Editing a minibinder against tubulin-specific chaperone A

The target was tubulin-specific chaperone A from Sphaeroforma arctica JP610. Its binding site was a helical surface where leucines, alanines and an isoleucine formed a hydrophobic patch bordered by charged and polar residues. All structures and binding outcomes described here were predicted by computer, and none came from an experiment.

Target sequence: MDSTLKAITIQTGVVKRLTRDMRMYTEEEVAEVKIYDQWKADGVDEYKLRQQANVVEETRAMIPHTKNRLDDQIESLAALLLVPGYEDTEQVKTAKEVLLLAQERADMVTK

Starting binder, 80 residues: ESALDKEMKLVERVLKEGKSNAKQLQKLLNKLIVAEVLYSARRGGKVSPEIEKKFYETKAVAEKALKKQMKKEGIPINSQ

Backbone model:
Amino acid sequence: MDSTLKAITIQTGVVKRLTRDMRMYTEEEVAEVKIYDQWKADGVDEYKLRQQANVVEETRAMIPHTKNRLDDQIESLAALLLVPGYEDTEQVKTAKEVLLLAQERADMVTK
Amino acid sequence: ESALDKEMKLVERVLKEGKSNAKQLQKLLNKLIVAEVLYSARRGGKVSPEIEKKFYETKAVAEKALKKQMKKEGIPINSQ
């Protein structure tokens, strides 16, 4: 495989994985908050409740950290897609779809 | 006005002001490229010749400014 197409394929995979990671942390936070709220309502021991709050805070911190990585990798992939001569390849078509979804996910954190 | 139009205007304004270091110019160039690629992707690769010409003109001016600033700061250009 052409070295440019190989680089596009690799970077597409990196962007796709980071996008999935951001979605995963968002889903984890929702689940962890649900547990916290249930335990608070049930009158669970205050020490145990505080430990669950720490779990939520740790997951929340991963989201902006992962967004910073995603923003950097979006930039890298976009630069590869400007290389002329590959416009009609399946690798570029896939990369464009992945970039659109990645940017949409990254933009959710800035709201 | 599209995100690409806004980014091209920002590049022109930043370059006119002439106050940016190489790191800032590199980031500006990177964001310009992302904006064009997303613009093209949303339109199935169909970008008018007018917009395409303006983009490449803007990119070329930014690249020249970046290379000039890198030389001024003693940064090797081949790292690009």

The binder made most of its contacts through its second helix. Its Lys27 formed salt bridges with target Asp72 and Glu75, and its Asn30 lay against Glu75. Binder Ile33, Val34 and Val37 surrounded target Ala78, while binder Leu38, Ala41 and Arg42 gathered around target Leu100. From the third helix, binder Phe55 and Lys59 reached target Leu82. Each variant was made from the best design so far, called the parent, and all edits were to the binder.

The first variant changed valine 34 to lysine and valine 37 to tryptophan, and it ranked far worse than the parent. Val34 had rested on target Ile74, Glu75 and Ala78, and Val37 on target Ala78, Leu81 and Leu82. The variant could not be placed reliably on the target. A charge and a bulky ring probably fitted poorly in this largely hydrophobic center, though their effects could not be separated.

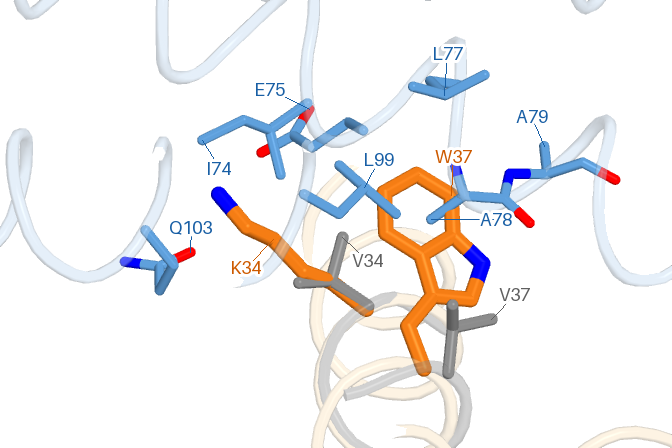
Valine 34 to lysine and valine 37 to tryptophan, overlaid on the parent's pose near target Ile74, Glu75 and Ala78, with old side chains gray, new ones orange and target residues blue. The close-ups each come from a single predicted structure, whose polar contacts are dashed; some don't hold up in repeat predictions, and the text doesn't count them.

Changing valine 34 to isoleucine and lysine 59 to arginine gave a much lower predicted affinity. Both edits preserved the side chain's character, yet no dependable binding arrangement emerged. There may have been no room for an extra carbon beside target Ile74 and Ala78, or arginine may have sat poorly where the lysine had met target Leu82.

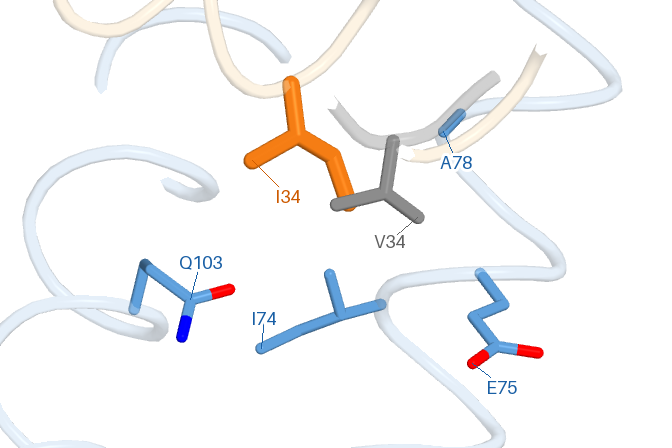
Valine 34 to isoleucine, beside target Ile74, Glu75 and Ala78.

With alanine 41 to valine as its only edit, the next variant was expected to be a far weaker binder. The alanine's methyl group had been tucked against target Lys96 and Leu100, and with valine the binder's position became uncertain. This suggested that the helices approached too closely here to accept a branched side chain.

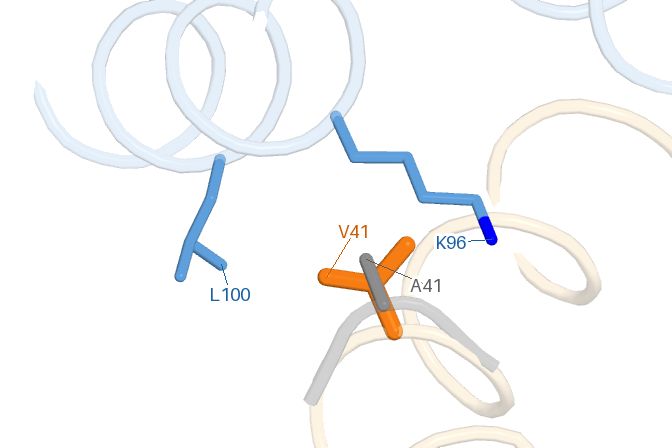
Alanine 41 to valine, next to target Lys96 and Leu100.

Lysine 31 to glutamate, paired with leucine 38 to phenylalanine, ranked far lower. In the parent, Lys31 only grazed target Glu75, whereas Leu38 nestled among target Leu99, Leu100 and Gln103. There was no trustworthy model of the new complex, but repulsion between the glutamates and crowding by the rigid ring were both plausible.

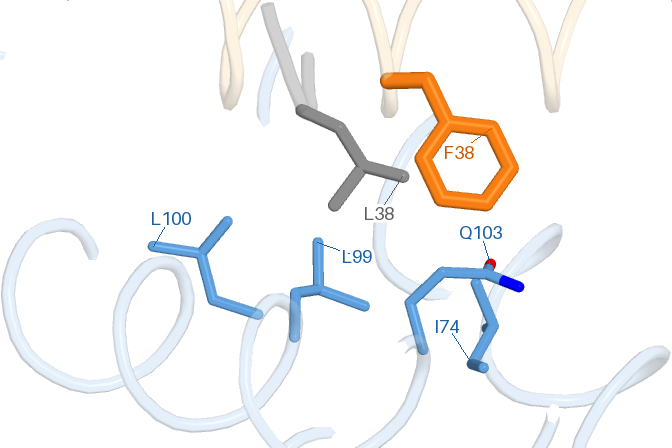
Leucine 38 to phenylalanine, overlaid on the parent's pose near target Leu99, Leu100 and Gln103.

Another variant combined asparagine 30 to aspartate, glutamate 36 to alanine, leucine 38 to isoleucine and tyrosine 56 to serine. It was predicted to bind much more weakly, and its placement was unresolved. Binder Glu36 and Tyr56 had only brushed target Leu82. The likelier causes were therefore the new negative charge beside target Glu75 and the altered branching against target Leu99 and Leu100, although neither was tested alone.

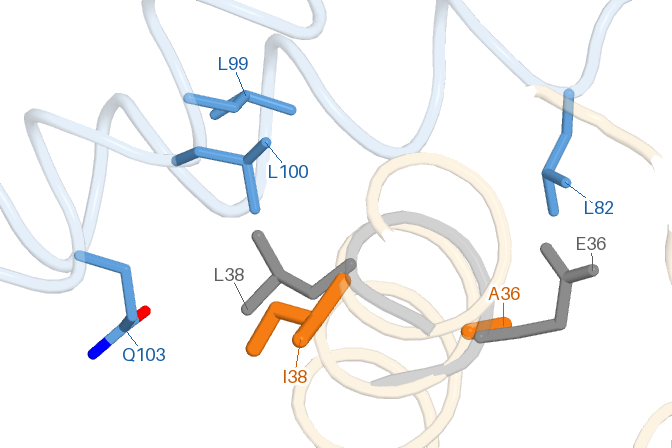
Leucine 38 to isoleucine and glutamate 36 to alanine, overlaid on the parent's pose with target Leu82, Leu99, Leu100 and Gln103.

Asparagine 30 to lysine, on its own, ranked far better, and this variant became the parent. The lysine lay against target Glu75 as the asparagine had, while binder Val37 lost its contact with target Leu82. A positive charge may have suited this acidic edge of the site, but no new salt bridge appeared, and the contacts did not explain so large a gain.

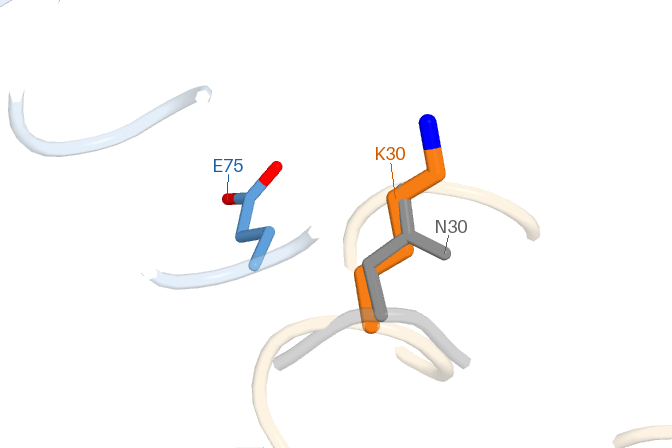
Asparagine 30 to lysine, beside target Glu75.

On that parent, alanine 41 to tyrosine lowered the predicted affinity sharply. The ring kept the contacts with target Lys96 and Leu100 and also reached Glu97, but the surrounding interface rearranged. Binder Val37 gained target Leu82 and Leu99, and binder Ile51 replaced Arg42 against target Leu100. Binder Phe55 and Lys59 both came away from target Leu82. Making room for the ring seemed to cost more than the added contacts returned.

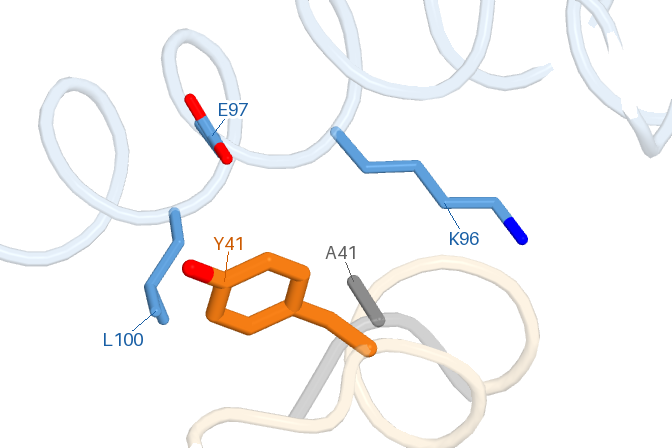
Alanine 41 to tyrosine, with target Lys96, Glu97 and Leu100.

A variant carrying isoleucine 33 to phenylalanine and valine 34 to methionine ranked far worse. The original pair had covered target Ile74, Glu75, Ala78 and Leu82, and the larger pair yielded no convincing complex. Since both replacements were hydrophobic, size or shape was the probable difficulty.

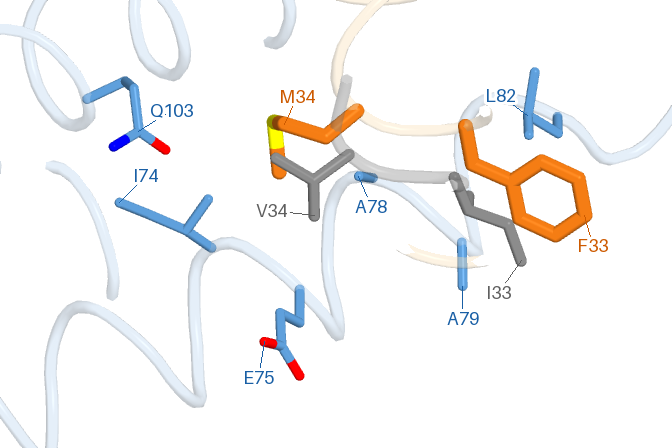
Isoleucine 33 to phenylalanine and valine 34 to methionine, near target Ile74, Glu75, Ala78 and Leu82.

With leucine 38 to isoleucine and alanine 41 to threonine, the design was predicted to bind more weakly. Both positions kept their target partners. However, binder Val37 moved from target Leu81 to Leu82 and Leu99, and binder Lys59 lost target Leu82. Isoleucine and threonine both branch next to the backbone, which may have nudged the helix out of its preferred seating.

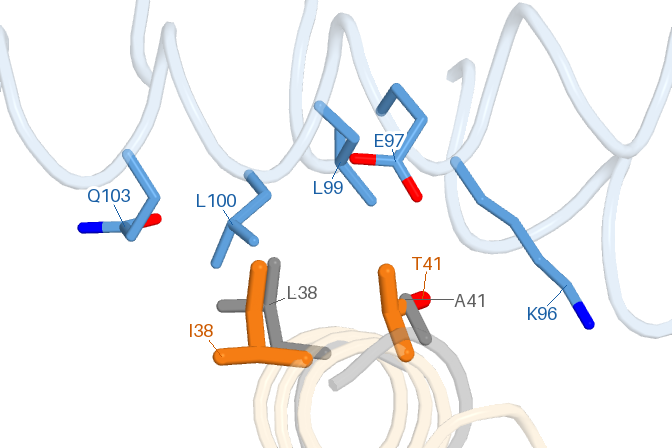
Leucine 38 to isoleucine and alanine 41 to threonine, facing target Lys96, Leu99, Leu100 and Gln103.

Glutamate 36 to arginine together with arginine 42 to tyrosine ranked much lower. Position 36 still only skimmed target Leu82, and the tyrosine hardly reached target Leu100, on which Arg42 had rested. Binder Ser40 gained a hydrogen bond to target Lys96 and binder Val37 regained target Leu82, but binder Phe55 and Lys59 both left that leucine. The lost packing plausibly outweighed the gains.

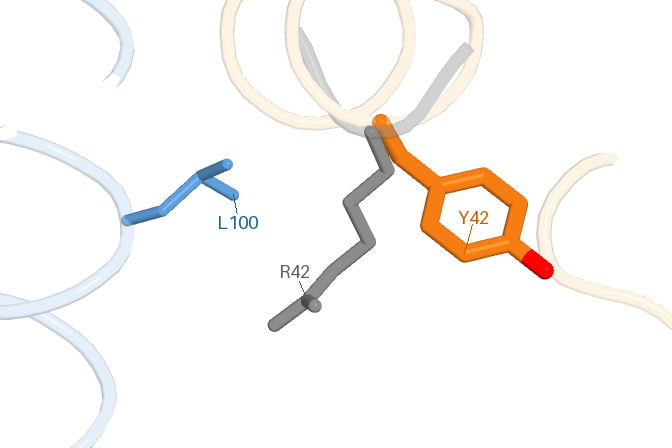
Arginine 42 to tyrosine, near target Leu100.

Next came lysine 30 to asparagine and valine 61 to alanine, which raised the predicted affinity and were both carried forward. The restored asparagine lay against target Glu75 and now also formed a hydrogen bond to it, and binder Val37 recovered target Leu82. Position 61, in the binder's third helix, had no lasting target contact with either side chain. Even so, Ala61 was now the only difference from the starting design, so it presumably helped indirectly, perhaps through the way the binder's helices settled together.

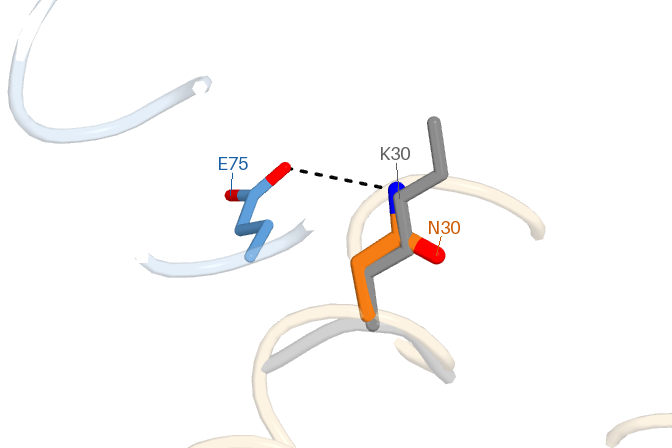
Lysine 30 to asparagine, beside target Glu75.

Isoleucine 33 to valine, glutamate 36 to tyrosine, serine 40 to threonine and lysine 46 to asparagine were made together. This variant was expected to be a stronger binder and became the parent. Its smaller Val33 still covered target Ala78 and Leu82. Its Tyr36 lay against target Leu82, and its Thr40 formed a hydrogen bond to target Lys96, where both earlier residues had made only glancing contact. Binder position 46, in a loop, made no consistent contact before or after. An aromatic face is a more natural neighbor for leucine than a carboxylate is, but this variant alone could not assign the credit.

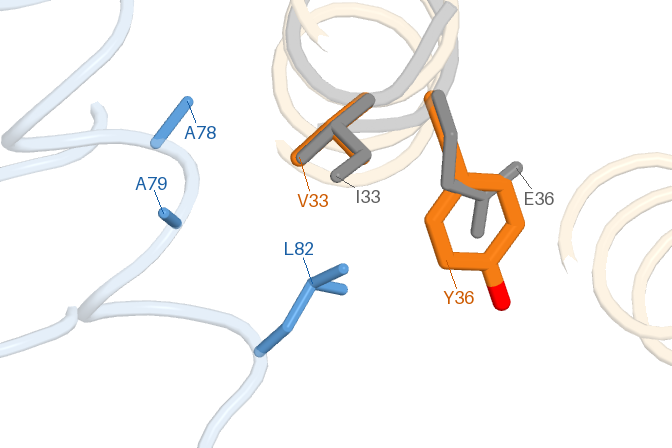
Isoleucine 33 to valine and glutamate 36 to tyrosine, with target Ala78, Ala79 and Leu82.

The combination of asparagine 30 to leucine, lysine 31 to arginine, alanine 41 to glutamate and arginine 42 to asparagine ranked far below the new parent. No reliable bound structure was obtained, so any explanation was tentative. Leucine could not keep the hydrogen bond to target Glu75, glutamate brought bulk and charge to the close approach at target Leu100, and asparagine had less reach toward that leucine than arginine.

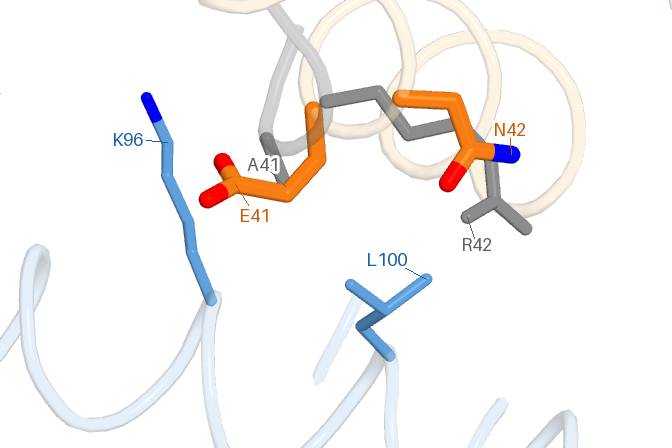
Alanine 41 to glutamate and arginine 42 to asparagine, next to target Lys96 and Leu100.

After leucine 38 to tyrosine and lysine 59 to leucine, the predicted affinity was lower. The binder sat differently on the target. Instead of meeting target Leu99, Leu100 and Gln103, its Tyr38 leaned on target Val83 and hydrogen-bonded to the backbone of target Ala79 and Val83. Its Leu59 did not maintain the lysine's contact with target Leu82. The tyrosine may have been too large for the leucine's place, favoring another arrangement.

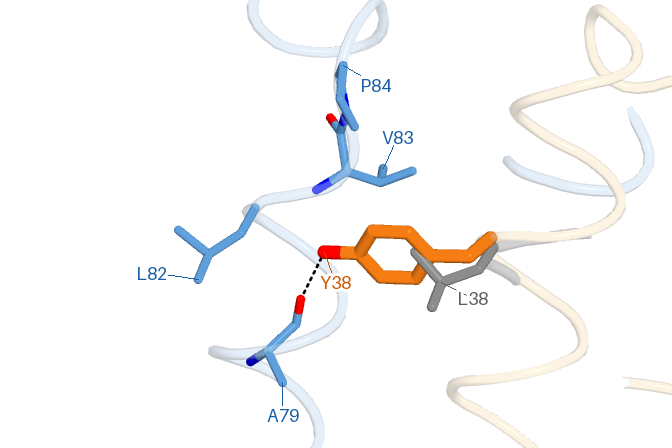
Leucine 38 to tyrosine, with the parent overlaid on the new pose near target Ala79, Leu82, Val83 and Pro84.

The single edit leucine 38 to asparagine ranked worse. The asparagine still touched target Leu100 and formed a hydrogen bond to target Gln103, but it no longer reached target Leu99. The bond from binder Thr40 to target Lys96 also disappeared. A new polar contact apparently could not make up for leucine's hydrophobic fit.

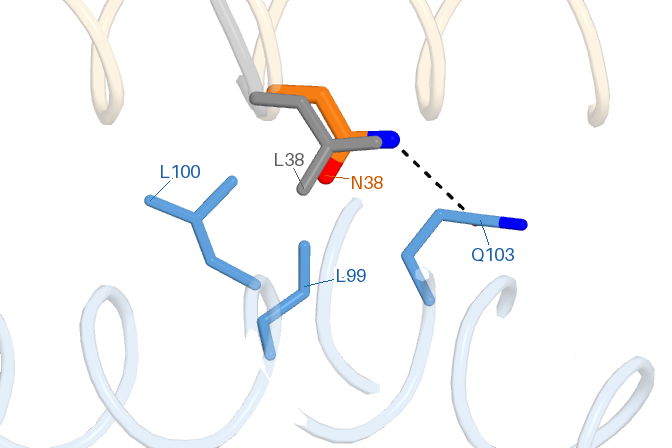
Leucine 38 to asparagine, among target Leu99, Leu100 and Gln103.

Tyrosine 56 to phenylalanine left the predicted affinity about the same, and the parent was kept. The tyrosine had been at the very margin of target Leu82, and the phenylalanine made no persistent target contact. The hydroxyl group therefore seemed to contribute little.

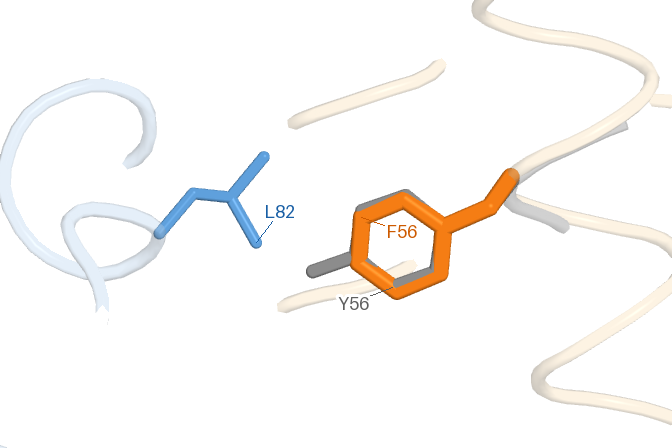
Tyrosine 56 to phenylalanine, near target Leu82.

With tyrosine 36 to glutamine, the design was expected to be a weaker binder. The glutamine gave up the ring's contact with target Leu82, and binder Thr40 lost its hydrogen bond to target Lys96. This single edit supported a contribution from Tyr36 itself, which may have both covered the leucine and steadied the next turn of the binder's helix.

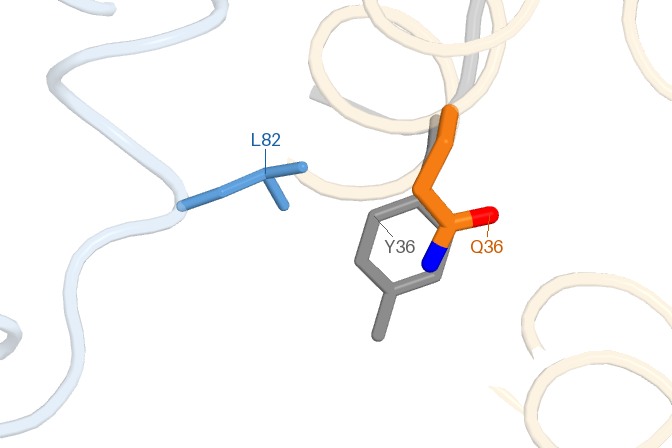
Tyrosine 36 to glutamine, near target Leu82.

The best design overall carried isoleucine 33 to valine, glutamate 36 to tyrosine, serine 40 to threonine, lysine 46 to asparagine and valine 61 to alanine. It ranked far better than the starting design, and its interface was predicted with confidence.

Final binder sequence: ESALDKEMKLVERVLKEGKSNAKQLQKLLNKLVVAYVLYTARRGGNVSPEIEKKFYETKAAAEKALKKQMKKEGIPINSQ

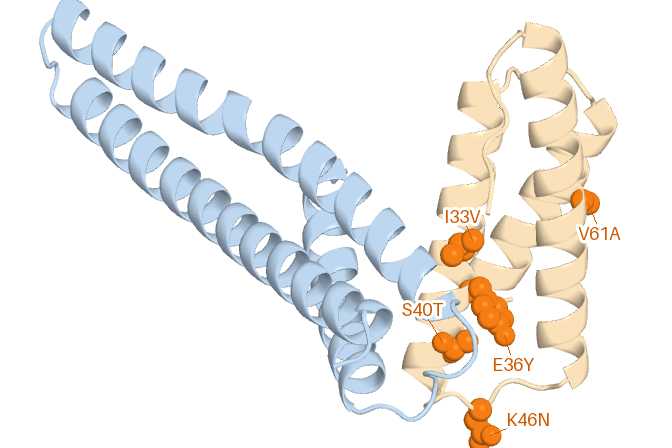
The whole final complex, with the target pale blue, the binder pale orange and the side chains that differ from the start shown as orange spheres.

For this target, the predictions favored a helix with a compact aliphatic center. That meant valines at binder positions 33, 34 and 37 around target Ala78, leucine at 38 against target Leu99, Leu100 and Gln103, and alanine at 41 beside target Lys96 and Leu100. Around that center, binder Tyr36, Phe55 and Lys59 covered target Leu82, and the long chain of binder Arg42 lay on target Leu100. Polar partners met the charged edges: binder Lys27 paired with target Asp72 and Glu75, binder Asn30 bonded to target Glu75, and binder Thr40 to target Lys96. Lysine also served well at binder position 30, and alanine was favored at 61, away from the interface.

The predictions argued against anything larger than alanine at binder position 41, against replacing Leu38, and against trading the ring at 36 for a flexible polar side chain. Added bulk at binder positions 33, 34 and 37 and acidic residues facing target Glu75 also fared poorly, though these were seen only in combination with other edits.